Designing a minibinder against a bacterial DUF3768 protein

Our target is a bacterial protein containing a DUF3768 domain. The site is an exposed strand edge, with a helix on one side and a sheet surface and loops on the other.

Here is the target: MTDILDVGRVAALNDILRRSLSGGTLVLTAGIVALGRERQQVILDAIAAFDRFDVDNDPYGERDFGALEAAGERVMFKIDCFDRSGRFASPDPADTSVTARVLTVMLAGEY

And here is our starting binder, 78 residues long: RLIERVREVARERGLRVRVLPWYSRGGRPFYLFIFSYDDDDDDDDDIQYGFLVDADVDPDEYPEILNLLRELLSQYFR

This is the structural model for those sequences.
């Protein structure tokens, strides 16, 4: 059960991973890798700058999903919070000591 | 089969690999591969890197997928 203070903490941790690529794992699909280094970096920069969260696309305020156009592609990102084994959902996504946070970047057609 | 090929590529570079299931919002299954150095004991402040592959990929595509994996590893590891 996540209360309002925990939601704000979760969103802040998700923002840190998305903006700074720290505190978790960056995962790329084969389609993203195939674009080459330059377009990958444009996409990652665009994801770091993404700010179009609202009640329609982020109803729980966790800032863990987005879709955008970057480098001539439709891309999506998703942040998942797993337990440290990676097999289950995190028991407390606001607690980094028990959470493995994963940012996944993919082409819209791969989703 | 793909998992064993990915483990071989990781091993050639001295990397450990974890394999996890991952699902899109529509329920489409993937393999999630997460890589780390064998001798990295204090990596809680460093980003880790992973590679996501459709679980139903045709074996005829394995060579290209493995080439893309090698490219990713070259970008983010030594």

Binder residues 48 to 52 pair, backbone to backbone, with target G24 to A30. The binder's second helix rests against the target helix, while its first two strands reach across toward the target's C terminus. Every structure and binding effect here is computed, and none has been tested experimentally. We compare each mutant with the parent, the best design so far, and edits are always to the binder.

1. We begin in the second helix with S74→D + Q75→R, and predicted binding is essentially unchanged. R75 keeps the glutamine's contact with target R37 and adds hydrogen bonds to that residue's backbone and to Q40 and Q41. D74 only grazes R37. The added bonds bring no net benefit, so we keep the parent.

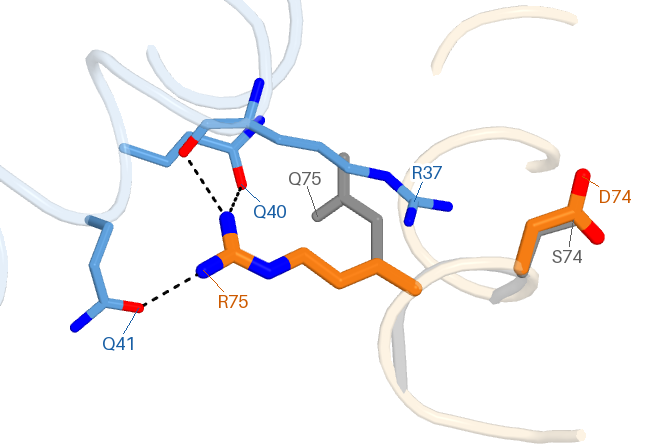
Q75→R and S74→D near target R37, Q40 and Q41, with old side chains gray, new ones orange and target residues blue. Only one of the repeated predictions is pictured each time, with dashes for its possible hydrogen bonds; the text follows the consensus of the predictions, so the two can differ.

2. Next, I34→S + I47→M + G50→I is predicted to weaken binding greatly. In the parent, I34 touches target T25, I47 covers L21 and G24 to L26, and G50 pairs with L26 and L28. The mutant cannot be placed reliably. Perhaps a branched side chain at position 50 crowds the paired strands, though the other edits may contribute.

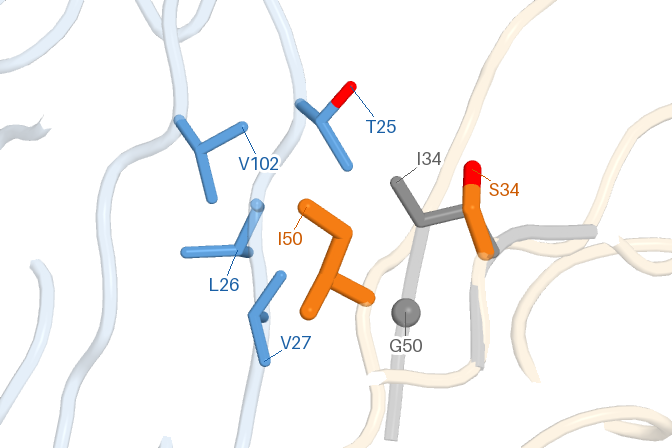
G50→I and I34→S, laid onto the parent's pose, with target T25, L26, V27 and V102.

3. With S24→T + Y76→M, the prediction stays about level. Threonine touches target Y111 as serine did, and M76, like the tyrosine, only skims the target. Binder F30 gains target M106 while binder L72 loses L28, and the parent stays.

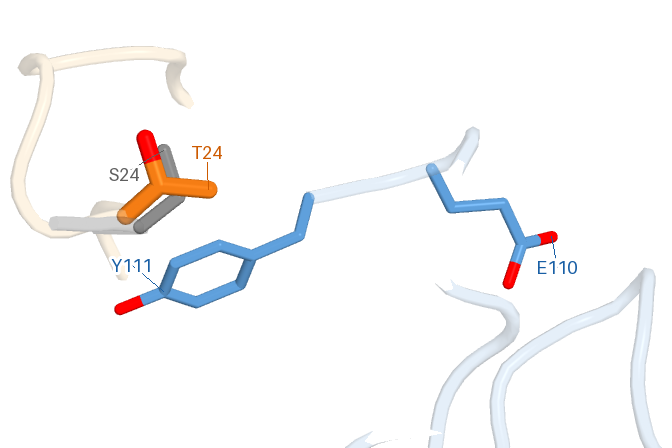
S24→T beside target E110 and Y111.

4. Q48→H + G50→I + Q75→Y comes out far behind in the prediction. Binder Q48 and G50 normally pair with the target strand, and Q75 leans on target R37, but now no dependable binding arrangement emerges. The edit shared with mutant 2 is G50→I, which deepens our suspicion without isolating it.

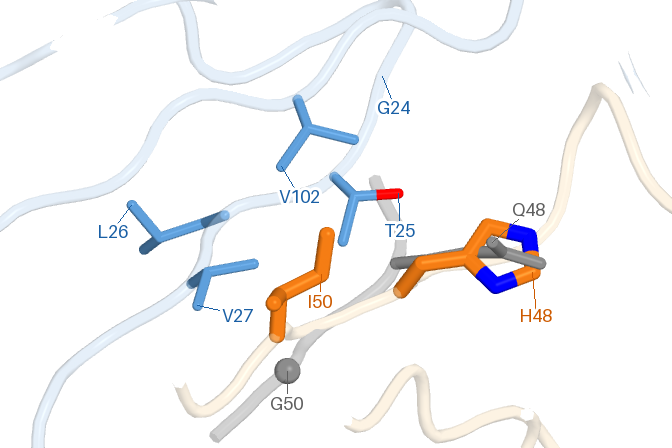
G50→I and Q48→H, laid onto the parent's pose, with target G24 to V27 and V102.

5. R25→M + L52→P makes little difference to predicted binding. In the binder's loop, M25 keeps target F65 and trades Y111 for M76, K78 and M106. Proline, which has no backbone NH, gives up the leucine's hydrogen bonds to target L28 and A30 but touches V27 and T29. New packing may offset the lost bonds. Neither edit is kept.

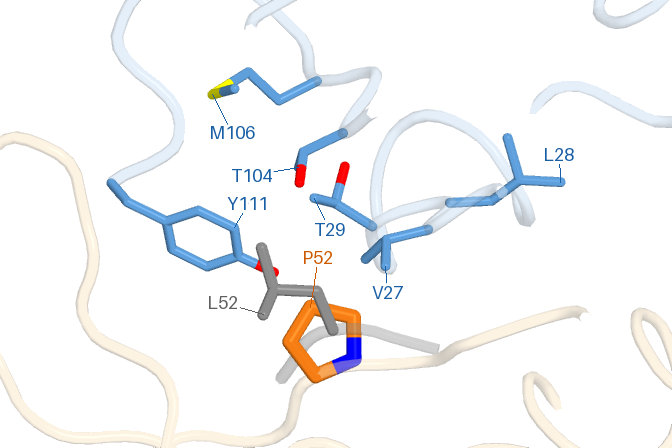
L52→P with target V27 to T29, T104, M106 and Y111.

6. Now take R25→M + R28→F + D46→F, which is predicted to weaken binding. R25 lay against target F65 and Y111, and R28 hydrogen-bonded to the backbone of E110. Neither replacement holds a lasting contact, and position 46 still just brushes target G24. Since M25 was tolerated in mutant 5, losing R28 is a plausible cause.

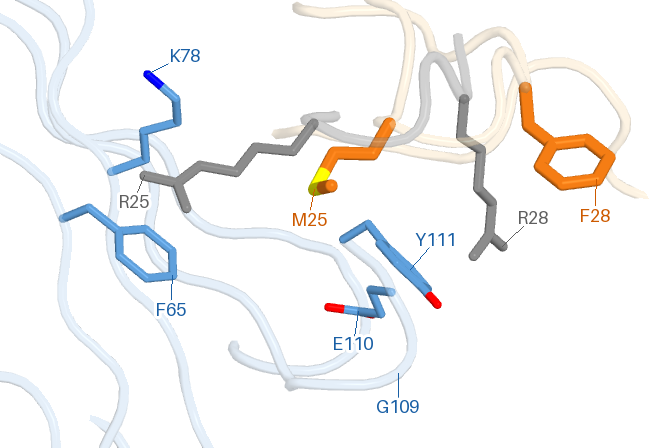
R25→M and R28→F with target F65, K78 and G109 to Y111.

7. The prediction puts R28→P + F30→Y + L68→V behind the parent. P28 lets go of target E110, although Y30 takes over bonding to that backbone. The shorter V68 keeps target A30 and V33 but loses A34, and binder L52 loses its backbone bond to A30. The cost could lie on either flank of the site.

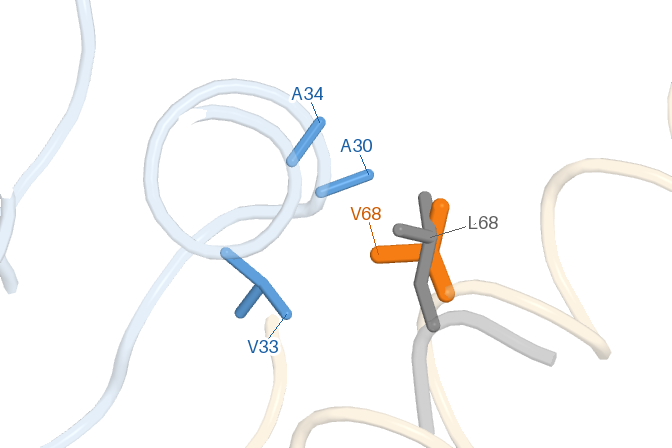
L68→V against target A30, V33 and A34.

8. R25→F + R28→W comes out behind in the prediction. F25 keeps target F65 and swaps Y111 for K78, while W28 finds no stable partner. Every replacement of R28 so far accompanies a setback, suggesting that a long, flexible hydrogen-bond donor suits the backbone near the target's C terminus.

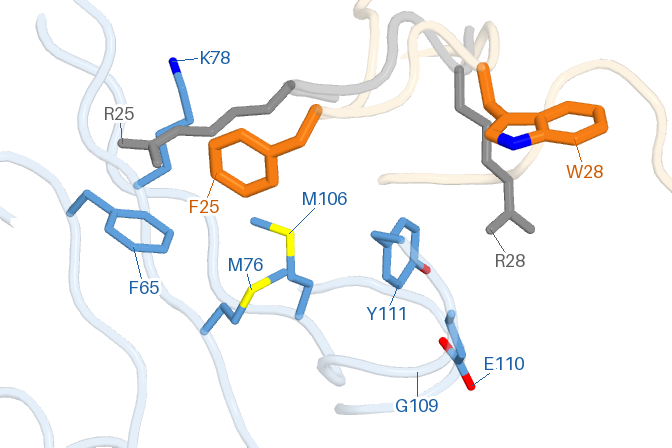
R25→F and R28→W with target F65, K78, E110, Y111 and their neighbors.

9. For Q48→I + L72→R, predicted binding weakens sharply. The binder slips, with position 48 pairing to target L26 and L28 instead of G24 and L26. L72 sat against target L28 and V33, whereas R72 hardly reaches A30. A charge is probably unwelcome on that nonpolar patch, but either edit could drive the shift.

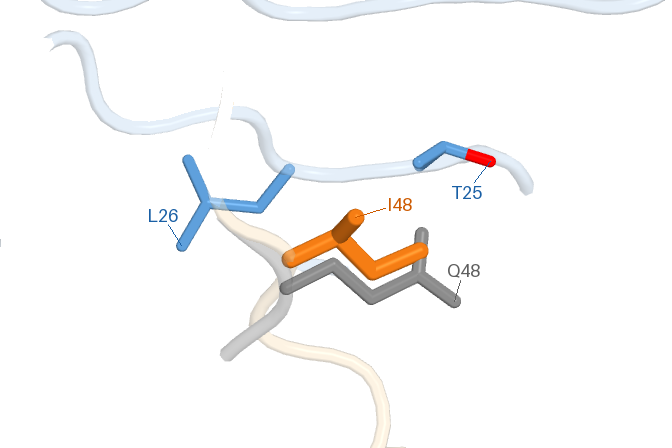
Q48→I near target T25 and L26, with the parent laid onto the new pose.

10. R25→K + L52→H + L68→R falls far behind in the prediction, and the binder docks differently. K25 still touches target F65 and Y111, but H52 leaves the strand pairing for target E110, and R68 abandons A30, V33 and A34. Replacing these leucines with polar residues likely undermines the original fit.

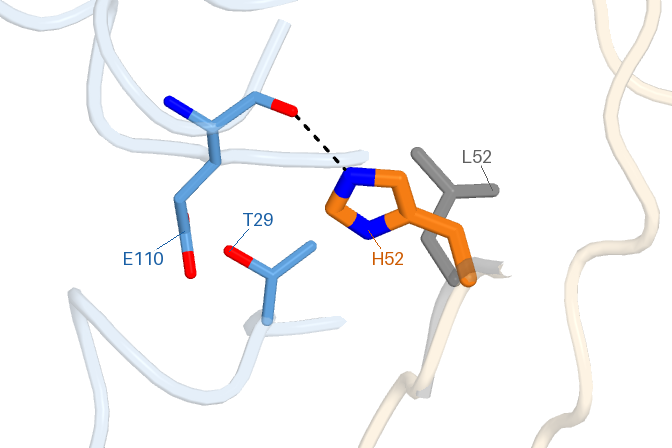
L52→H near target T29 and E110, with the parent laid onto the new pose.

11. What about Y49→W + L68→W? It is predicted to weaken binding substantially. W49 adds target L28 to the tyrosine's contact with L26, but W68 retains only A34, and binder L52 loses its bond to A30. A bulky ring may fit poorly on the small side chains that leucine covered.

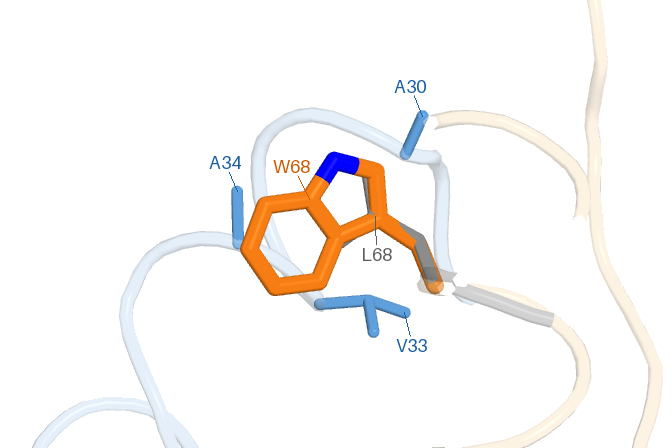
L68→W against target A30, V33 and A34.

12. G26→R + Q75→R + Y76→F comes out ahead in the prediction. R26 merely brushes target Y111. R75 stays against R37, despite their like charges, and hydrogen-bonds to target Q40 and Q41. F76 settles onto target L28, which tyrosine only skimmed. Because R75 brought no gain in mutant 1, shedding a hydroxyl beside a nonpolar patch is an attractive explanation, though unproven. All three edits enter the new parent.

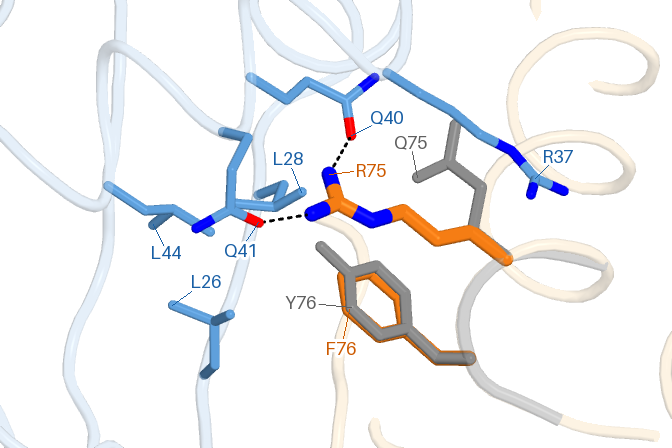
Q75→R and Y76→F with target L26, L28, R37, Q40, Q41 and L44.

13. On that parent, W22→I + Y49→D is predicted to weaken binding severely. Position 22 moves from target M106 to D80, and D49 loses the tyrosine's packing against L26. The binder shifts, pulling its I34 off target T25 and its I47 off L21. Exchanging an aromatic ring for a charge beside a leucine is a likely culprit.

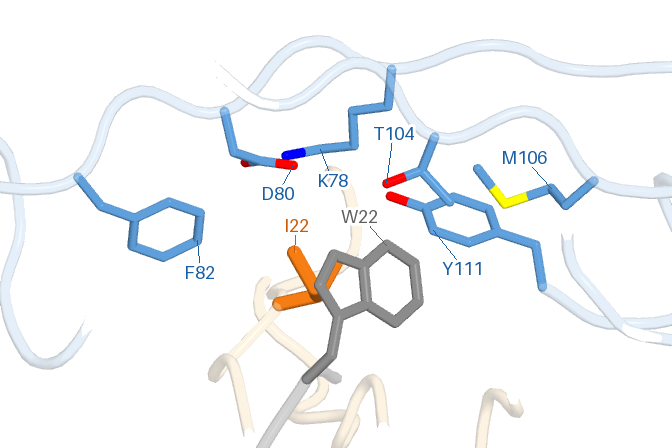
W22→I with target K78, D80, F82, T104, M106 and Y111.

14. W22→R + Y31→I is predicted to strengthen binding. Where tryptophan touched target M106, arginine lies against F82 and hydrogen-bonds to the backbone of G86, a double role that suits its long chain and polar tip. Position 31 has no persistent target contact before or after, though it could act through the fold. Binder F76 also gains target L26. We carry both edits forward.

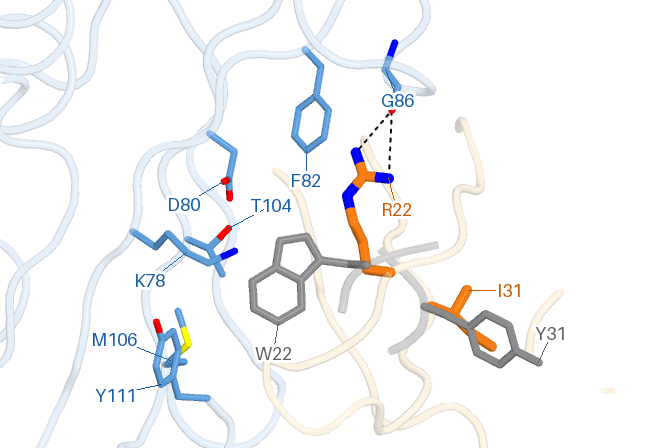
W22→R and Y31→I with target D80, F82, G86, M106 and their neighbors.

15. With Q48→R + L68→D + S74→D, the mutant comes out behind in the prediction. R48 preserves the glutamine's contacts, and D74 loses only a glancing touch on target R37. D68, however, largely withdraws from target A30, V33 and A34, and binder L72 and F76 lose L28. The carboxylate seems to loosen the helix's nonpolar face, and we keep the parent.

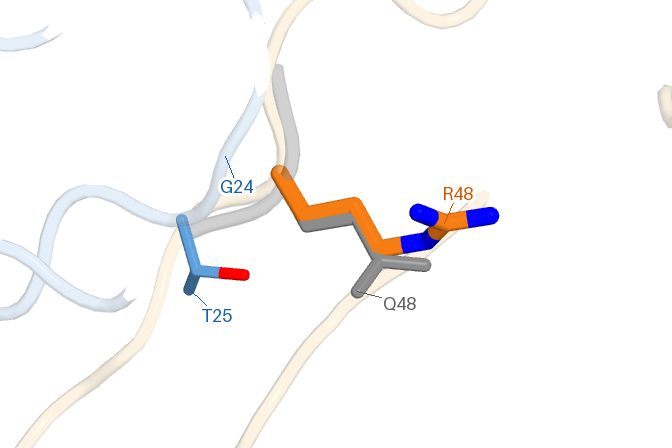
Q48→R beside target G24 and T25.

16. L20→T + Q48→I + G50→M lands far behind in the prediction. L20 had rested on target G86, and Q48 and G50 had paired with the target strand. The mutant has no trustworthy placement, so contacts cannot explain the result, but it again fits a lack of room at position 50.

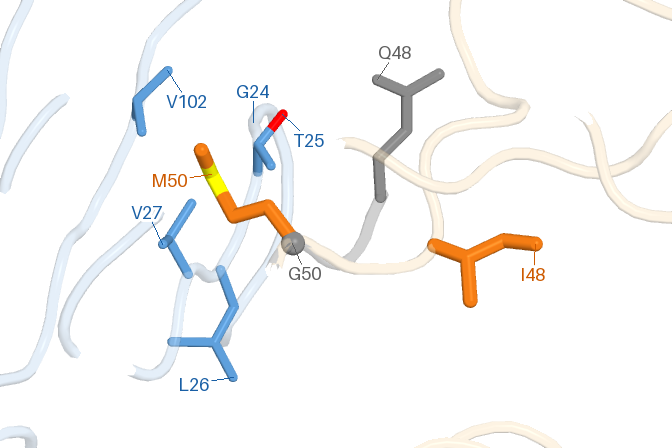
G50→M and Q48→I, laid onto the parent's pose, with target G24 to V27 and V102.

The best design is therefore mutant 14, carrying W22→R + G26→R + Y31→I + Q75→R + Y76→F. It comes out far ahead of the start in the prediction, with a confidently modeled interface.

Its sequence is: RLIERVREVARERGLRVRVLPRYSRRGRPFILFIFSYDDDDDDDDDIQYGFLVDADVDPDEYPEILNLLRELLSRFFR

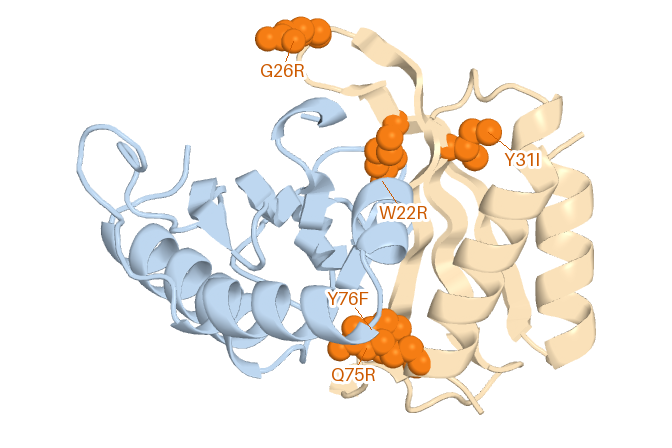
The final complex, with the target pale blue, the binder pale orange and side chains that differ from the start as orange spheres.

So what does this target want? The predictions favor a binder strand paired along target G24 to A30, with glycine at binder position 50 and the aromatic Y49 and F51 beside it. On the binder's helix they favor leucines at 68 and 72 and phenylalanine at 76, covering target L26, L28, A30, V33 and A34. Around the rim they favor arginines that can donate hydrogen bonds: at 22 toward target G86, at 28 toward the G109 and E110 backbone and, less certainly, at 75 toward Q40 and Q41.

Since the edits came in groups, each of these preferences is an inference. With that caution, the predictions argue against bulk at binder position 50, charges at 49, 68 or 72, tryptophan at 68, and an aromatic residue or proline in place of R28.